# A two-helix minibinder against a DUF6036 domain

The target is a DUF6036 domain-containing protein from Myxococcota, and the sequence used here may be one domain of a longer protein.

Target sequence: MPSDPLTVSLELGAALEKAGFDYAIGGALALGFWAVPRATLDVDVGVDADALRLPDLLATLRQAGCIVDFERALEAAQRGDFGVRKDGVRVDVFLPELEVARAALDRRVSVEVSGRRLWIVSPEDLALLKLLFGRTKDFADLERLFSARAQSLDIEYLERSVGELFLSGDLRRAKFEELSRELEKRRKREV

The site is helical. One stretch of the target runs from Ala51 to Gln63, and another from Phe70 to Gln78. Nonpolar side chains, including Leu54, Pro55, Leu58, Phe70 and Leu74, lie among the charged Asp56, Arg62, Glu71 and Glu75.

The binder has 65 residues and presents two helices to this surface.

Starting binder sequence: SEELEKEYKEAKKEFKEVLEAHKEIKKNFPNSKEGKEILKILKEKILELLKLAVDLKMEIIKEEQ

The predicted pose of the binder on its target:
């Protein structure tokens, strides 16, 4: 049986921390901590590394049992992501090029899983990242996140960040405005 | 060993130097035929140095275990 994504995340997180990298788990695993969990086969992890840190990062990943493609990792240092595999689980590694990705690492949140620390992307930054990718599944995840976190989301931060990321007329900005209006209605009903 | 640590440090230094040279050529000469040829050569060297540095680090880790 292949390992599950949460176990892989815990092991990778420990290896990254030991090697001196800040990291944060994103994607569906992070959503599971902030909203209703949904099944996932993949791990998404942001790591505080640029191209200059690639030798140390790739050695860390290989020591942790990852299969790594060096050319794809080098290309990721130029505004991309690269995939590795650990214990049969696909792991997407993101290097921060955009300010939103860097902020997500800076604003990461720790949770405890079976006595182990795991760093995950904040609910607000997870929302911004899903808006940025903007696929059908990302919009569905946003609806779950806004519903689960209606009373706690920092809407002012989100409004400012969305204004910086998207021009008026962008469908992703329109989706956020729809979610924000529904969240505000919900907050007023529950006061 | 001290010898492996020195080799790793040197490989990382060379990797960083060639990576910065690649960035400089891409910034200043991205569209010329000569620039594109140099970028290809530098990318190949960067990948060689990356693989070397990672292999050296893995050997250092094995020594510590």
């Amino acid at each position: 049986m292949p390992s599950d994504p949460l176990t892989v995340s815990l092991e990778l997180g420990a290896a990254l921390e030991k090697a001196g990298f800040d990291y944060a788990i994103g994607g569906a695993l992070a959503l599971g901590f902030w909203a209703v969990p949904r099944a996932t086969l993949d791990v998404d992890v942001g790591v505080d590394a640029d191209a200059l840190r690639l030798p140390d990062l790739l050695a860390t990943l290989r020591q942790a049992g990852c299969i790594v493609d060096f050319e794809r990792a080098l290309e990721a240092a130029q505004r991309g992501d690269f995939g590795v595999r650990k214990d049969g689980v696909r792991v997407d590694v993101f290097l921060p090029e955009l300010e939103v990705a860097r902020a997500a690492l800076d604003r990461r949140v720790s949770v405890e899983v079976s006595g182990r620390r795991l760093w995950i992307v904040s609910p607000e930054d997870l929302a911004l990242l899903k808006l940025l990718f903007g696929r059908t599944k990302d919009f569905a995840d946003l609806e779950r996140l806004f519903s689960a976190r209606a009373q706690s989301l920092d809407i002012e931060y989100l409004e400012r960040s969305v204004g910086e990321l998207f021009l008026s007329g962008d469908l992703r900005r329109a989706k956020f405005e729809e979610l924000s209006r529904e969240l505000e209605k919900r907050r007023k009903r529950e006061v | 060993s001290e010898e492996l640590e020195k080799e790793y440090k040197e490989a990382k230094k060379e990797f960083k130097e060639v990576l910065e040279a690649h960035k400089e050529i891409k910034k200043n000469f991205p569209n010329s035929k000569e620039g594109k040829e140099i970028l290809k050569i530098l990318k190949e060297k960067i990948l060689e140095l990356l693989k070397l540095a990672v292999d050296l680090k893995m050997e250092i880790i094995k020594e510590e275990q």

All structures and changes in binding described here come from computation, with nothing measured. Each variant is compared with the parent sequence, meaning the best design up to that point.

## The second helix and its charged neighbours

K43R+I46V+A53V+Q65H sharply reduces predicted binding. Binder Arg43 keeps the salt bridges to target Glu71 and Glu75 but loses the packing that lysine made against Glu71. Binder Val46 and Val53 still meet target Leu74 and Pro55, respectively, while binder Lys12 leaves Pro55 and Val54 leaves Leu58. Valine favors helices less than alanine does, which may contribute, but the mutations cannot be judged separately.

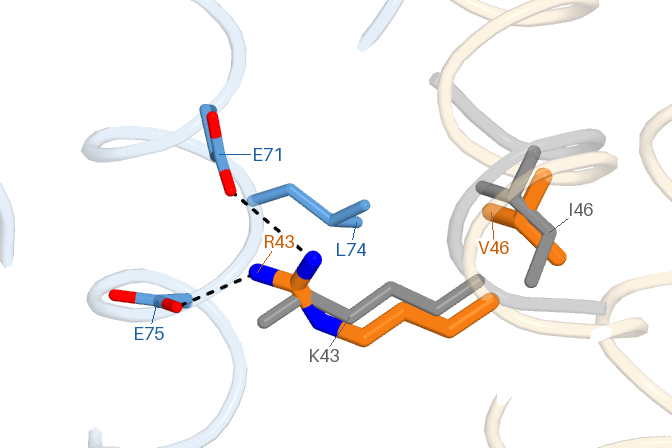
K43R and I46V beside target Glu71, Leu74 and Glu75, with old side chains in gray, new ones in orange and target residues in blue. The close-ups each come from a single predicted structure, whose polar contacts are dashed; the text counts only contacts that most of the models share.

S32T+K51I+V54S+E64N improves predicted binding and becomes the parent sequence. On the second helix, valine 54 had packed against target Pro55, Leu58, Ala59, Arg62 and Phe70. The serine keeps Phe70 and hydrogen-bonds to Arg62 and the backbone of Ala59, so a small hydroxyl side chain plausibly suits this border between polar and nonpolar surface. Binder Ile51 replaces a charged neighbour of target Phe70 with a hydrophobic one, and binder Leu50 now reaches that ring too. Binder positions 32 and 64 make no lasting contact.

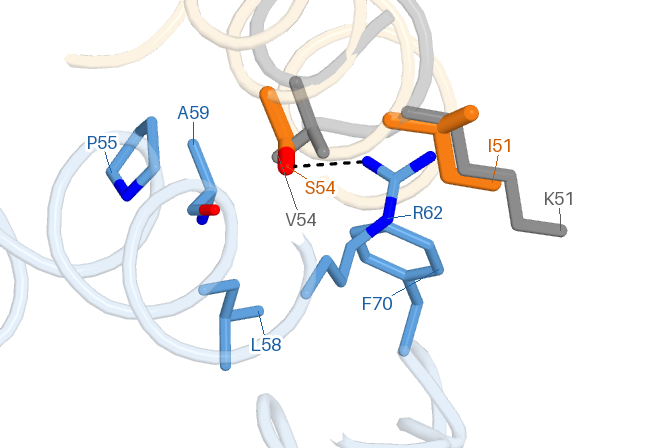
V54S and K51I with target Pro55, Leu58, Ala59, Arg62 and Phe70.

## The hydrophobic centre

F15P+L50Q is expected to be a much weaker binder. In the parent sequence, Phe15 on the first helix and Leu50 on the second both rest on target Pro55, with Leu50 also covering target Leu54, Leu58 and Phe70. The variant cannot be placed reliably on the target. Likely causes are a proline disrupting the helix and a polar amide facing hydrocarbon.

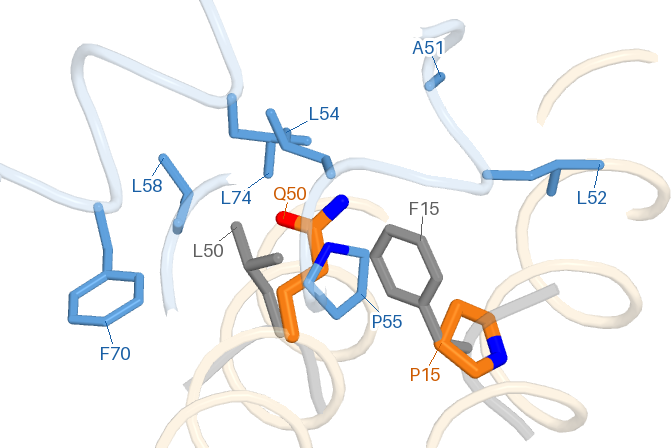
L50Q and F15P laid onto the earlier design's pose, near target Leu54, Pro55, Leu58 and Phe70.

With F15V+L50V, the predicted effect is strongly negative. Binder Val15 has no stable contact, and Val50 retains target Pro55 and Phe70 but no longer reaches Leu54 or Leu58. A new hydrogen bond from binder Ser54 to the Pro55 backbone does not compensate. Both replacements are hydrophobic, which suggests that reach matters here as well.

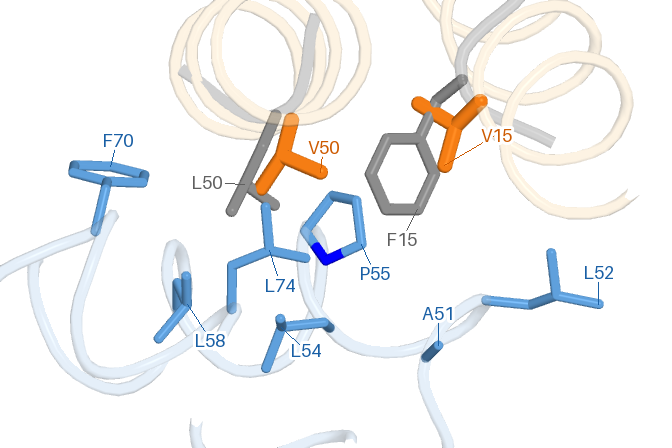
L50V and F15V near target Leu52, Leu54, Pro55, Leu58 and Phe70.

L47I+D55Y is expected to hurt considerably. Binder Leu47 spans target Phe70, Glu71 and Leu74, whereas isoleucine, branching closer to the backbone, keeps only Glu71. Binder Tyr55 gives up the aspartate's salt bridge to target Arg62, and binder Ser54 loses its hydrogen bond to the same arginine. Either the thinner packing or the lost polar pairing could be responsible.

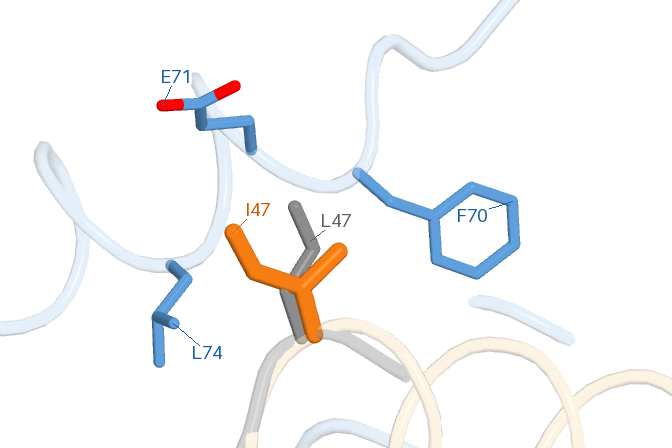
L47I against target Phe70, Glu71 and Leu74.

## The flanks at target Ala51 and Leu74

F15Y+K43F is a better predicted binder and is carried forward. Binder Tyr15 keeps its ring on target Pro55, adds packing on Leu52 and hydrogen-bonds to the backbone of Ala51. Binder Phe43 trades a salt bridge to target Glu75 for packing along Glu71, Leu74 and Glu75; even glutamates offer a ring some hydrocarbon to lie against. Nearby, binder Leu19 gains target Leu52 and binder Leu50 gains target Leu74. Either mutation may supply the benefit.

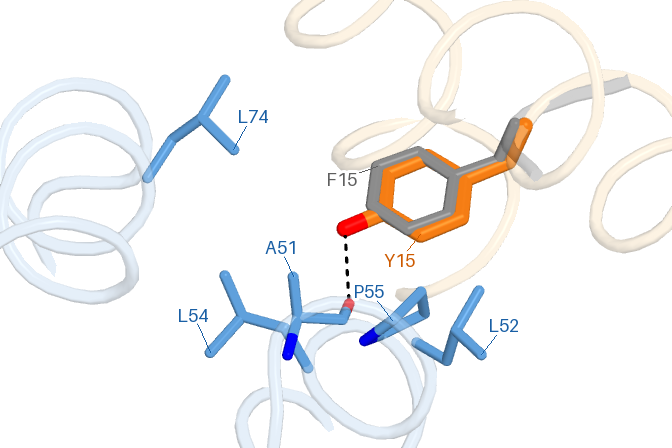
F15Y with target Ala51, Leu52, Leu54, Pro55 and Leu74.

Predicted binding falls steeply with Y15F+L19S+K26R+L47K. Binder Phe15 packs as tyrosine did but cannot hydrogen-bond to target Ala51, and the small Ser19 loses Ala51 and only grazes Leu52. Binder Arg26 preserves the lysine's hydrogen bond to target Gln78. Binder Lys47 forms a salt bridge with target Glu71 while abandoning Phe70 and Leu74, so an exposed charge pair appears insufficient to offset these losses.

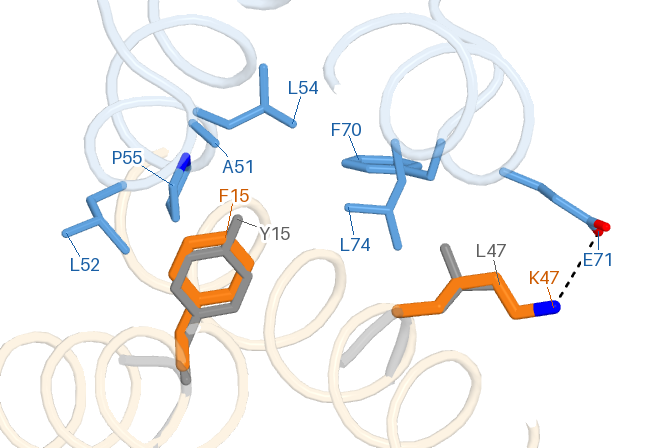
Y15F and L47K with target Ala51, Leu52, Pro55, Phe70, Glu71 and Leu74.

L47T+L50F makes a far poorer predicted binder. The short binder Thr47 holds only target Leu74, and binder Phe43 slips off target Glu71. Binder Phe50 meets the same residues that leucine did, so its bulk brings no new partner. Lost packing at position 47 is the most visible explanation, although the ring may also fit less well.

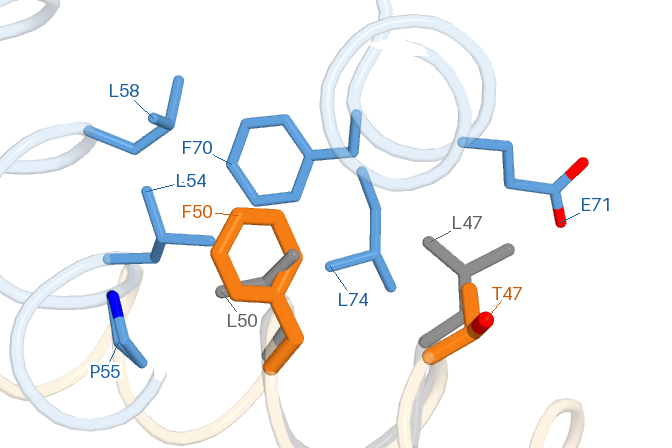
L50F and L47T against target Leu54, Pro55, Leu58, Phe70, Glu71 and Leu74.

## Along the rim

Y8L+L19R reduces predicted binding. On the first helix, Leu8 cannot make the tyrosine's hydrogen bond to target Asp56 and finds no other partner. Binder Arg19 exchanges firm packing on target Ala51 and Leu52 for glancing contact with them and with Leu74 and Gln78. A long, charged side chain seems poorly matched to that nonpolar patch.

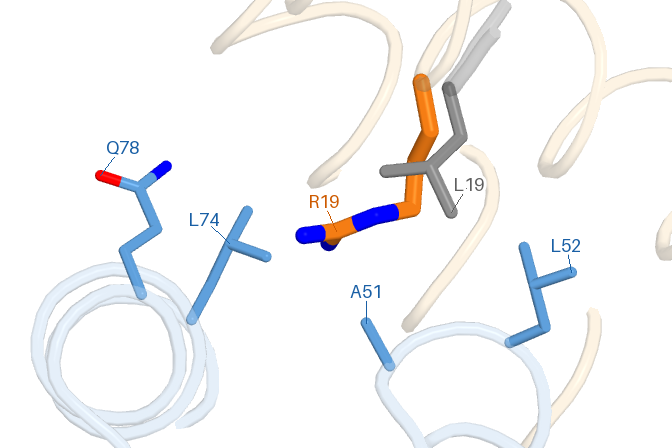
L19R near target Ala51, Leu52, Leu74 and Gln78.

The predicted effect of K16M+I61A is negative. Binder Met16 only brushes target Leu52, where lysine had packed, while binder Ala61 still meets target Gln63. Other contacts lapse: binder Leu50 with target Leu74, Ala53 with Pro55, and Ser54 with the Ala59 backbone. This suggests a small shift in how the second helix sits.

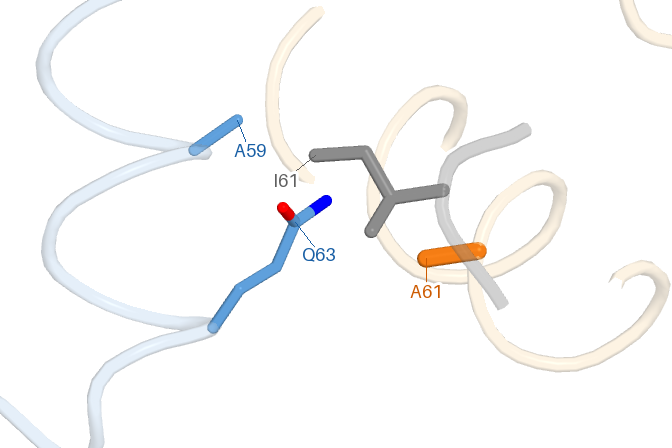
I61A beside target Ala59 and Gln63.

K12M+K57A is expected to help, and it becomes the new parent sequence. Binder Met12 exchanges a salt bridge to target Asp56 for packing on Pro55, whose nonpolar ring suits a flexible hydrophobic side chain. Binder Ala57 makes only light contact with target Asp56 and Ala59, where lysine had packed on Ala59. Binder Ser54 adds a hydrogen bond to the target Pro55 backbone and binder Ile61 gains target Ala59, although Leu50 loses Leu74. Removing the long lysine may let this end of the helix settle against the target.

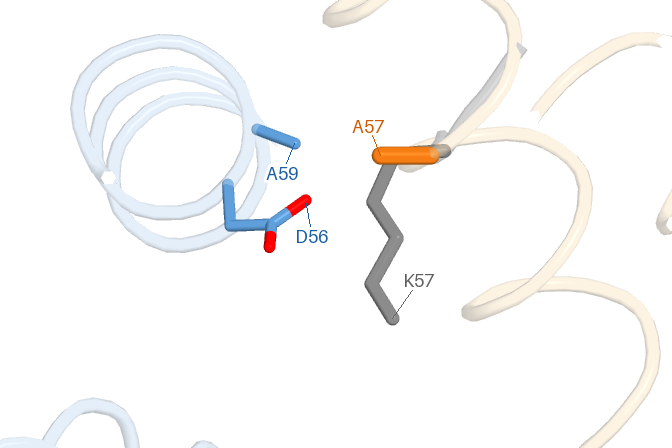
K57A beside target Asp56 and Ala59.

## The second helix across both target stretches

I46F+L50V+D55Y+A57E greatly reduces predicted binding. No dependable binding arrangement emerges, so the reasons come from chemistry alone. The variant enlarges the binder residue on target Leu74, shortens the central leucine, removes the charge partner of target Arg62 and puts a negative charge near target Asp56. Any of these could contribute.

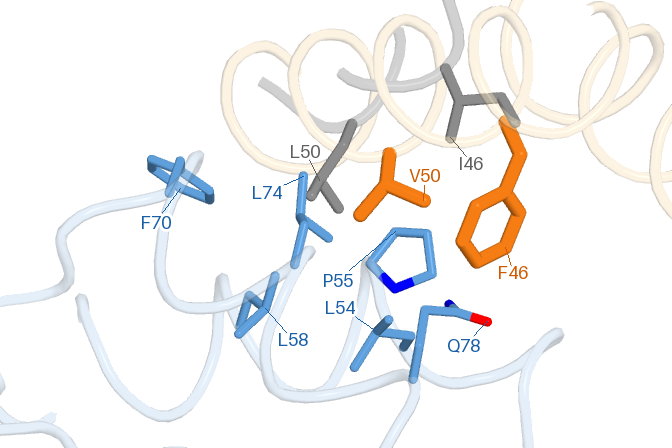
L50V and I46F near target Leu54, Pro55, Leu58, Phe70, Leu74 and Gln78.

H22Y+K26H+L50M+A57N is expected to be a weaker binder. Binder Tyr22 packs on target Gln78, while His26 loses the lysine's hydrogen bond to it. Binder Met50 keeps the leucine's partners and adds target Leu74, and binder Asn57 hydrogen-bonds to target Asp56 and packs on Ala59, which binder Ile61 leaves. With so much retained or gained, the contacts do not readily explain the decline.

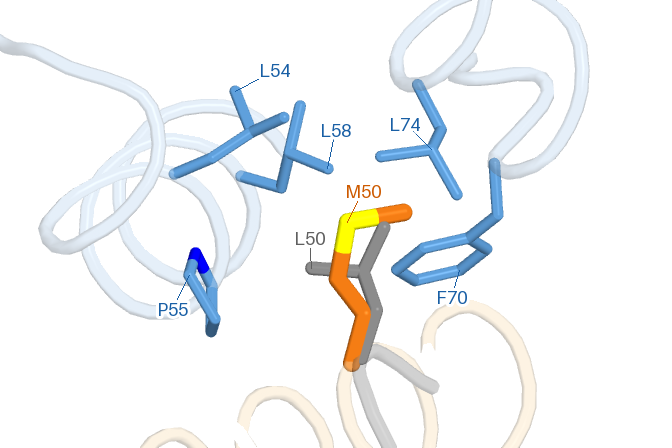
L50M against target Leu54, Pro55, Leu58, Phe70 and Leu74.

For F43L+L50H, the predicted effect is heavily negative. The position of this variant on the target is uncertain. Binder Leu43 offers less surface than the ring it replaces, and His50 would bring polar nitrogens against target Leu54, Pro55, Leu58 and Phe70. The latter resembles the earlier glutamine substitution and is the likelier problem.

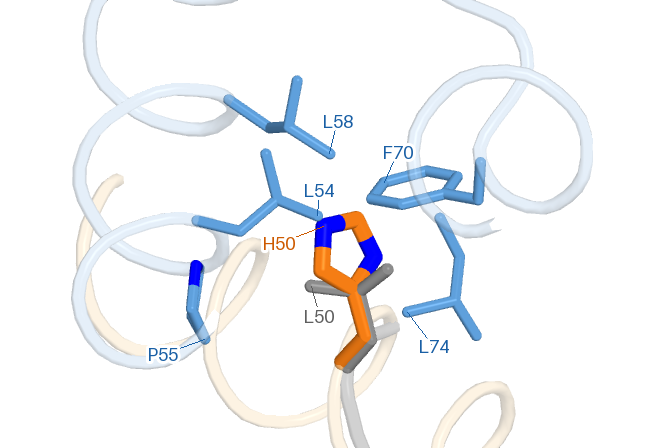
L50H laid onto the earlier design's pose, near target Leu54, Pro55, Leu58, Phe70 and Leu74.

## Aromatic and hydrogen-bonding positions

Y15F+F43W+L47F+A57G is a poorer predicted binder. Binder Phe15 again lacks the hydrogen bond to target Ala51. Binder Trp43 trades target Glu71 for Gln78, and binder Phe47 keeps the leucine's partners. Hydrogen bonds from binder Lys26 to target Gln78 and from Ser54 to the Pro55 backbone also disappear. Those losses, along with a helix-loosening glycine at 57, may outweigh anything the larger rings offer.

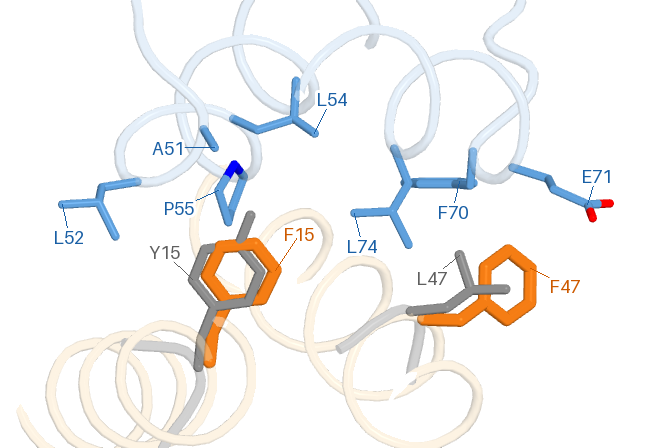
Y15F and L47F with target Ala51, Leu52, Pro55, Phe70, Glu71 and Leu74.

Y15V+I46M+S54A+K62F is expected to hurt badly. Binder Val15 retains only a slight touch on target Leu52, Met46 leaves target Leu74, and Phe62 loses the lysine's packing on target Gln63. Binder Ala54 still packs on target Pro55 and Phe70, but without a hydroxyl it forfeits the hydrogen bonds to Arg62 and the backbones of Pro55 and Ala59. The damage is probably shared among these positions.

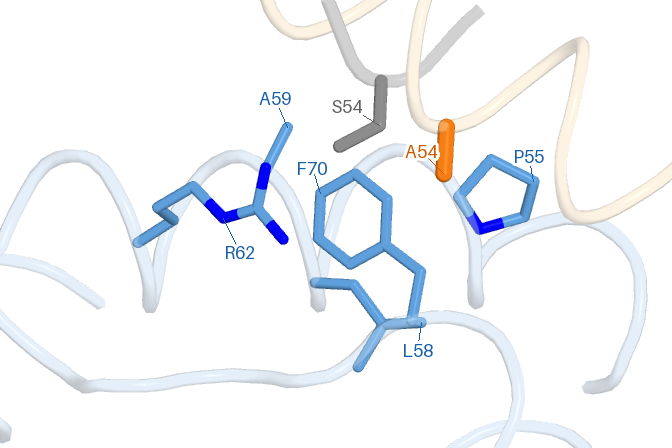
S54A with target Pro55, Leu58, Ala59, Arg62 and Phe70.

K26T+F43R leaves predicted binding essentially unchanged, and the parent sequence is retained. Binder Thr26 loses the hydrogen bond to target Gln78, and binder Arg43 merely skims target Leu74, with no salt bridge to the glutamates. Neither former contact appears essential. This hints that Tyr15 mattered more than Phe43 when the two arrived together.

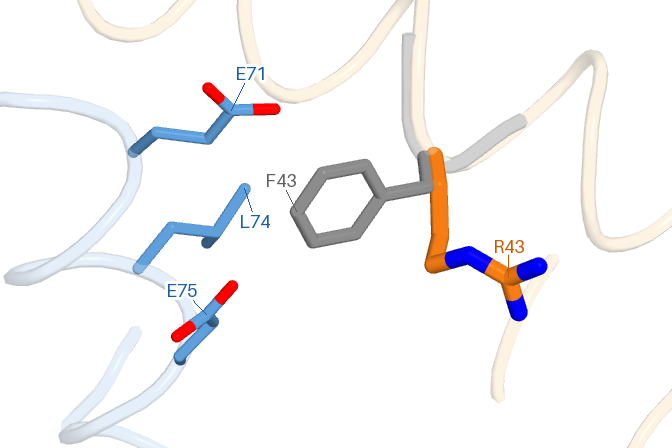
F43R beside target Glu71, Leu74 and Glu75.

## The complete interface

The best design combines S32T+K51I+V54S+E64N, F15Y+K43F and K12M+K57A. It is expected to be a much stronger binder than the starting sequence, and its interface is modelled with confidence.

Final binder sequence: SEELEKEYKEAMKEYKEVLEAHKEIKKNFPNTKEGKEILKILFEKILELLILASDLAMEIIKENQ

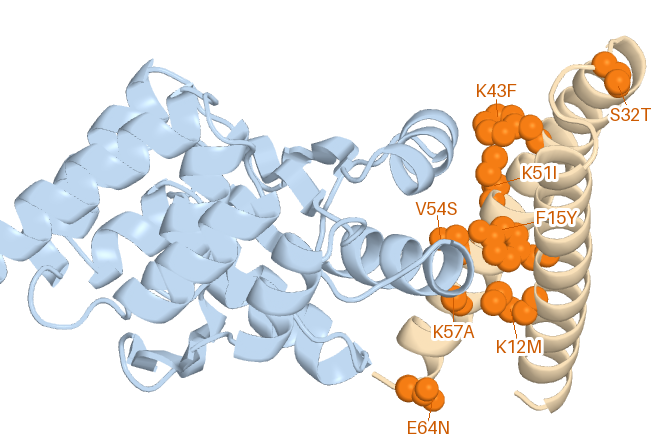
The whole final complex, with the target in pale blue, the binder in pale orange and side chains that differ from the start as orange spheres.

Because mutations always came in groups, preferences at single positions are inferences. The predictions favor a hydrophobic centre of well-matched shape: binder Leu50 over target Leu54, Pro55, Leu58 and Phe70, and binder Leu47 across target Phe70, Glu71 and Leu74. Every variant replacing either leucine has reduced predicted binding. Binder Met12, Leu19, Ile46 and Ile51 extend this nonpolar surface.

Around that centre, the predictions favor side chains that both pack and hydrogen-bond to the target backbone: binder Tyr15 at target Ala51, and binder Ser54 at target Pro55 and Ala59. They also favor a small alanine at binder position 57, and keeping binder Asp55 opposite target Arg62 and binder Tyr8 opposite target Asp56. Binder positions 26 and 43 appear more tolerant.

The predictions argue against polar or shortened side chains at binder positions 19, 47 and 50, against losing the ring or hydroxyl at 15, and against trading central packing for a salt bridge.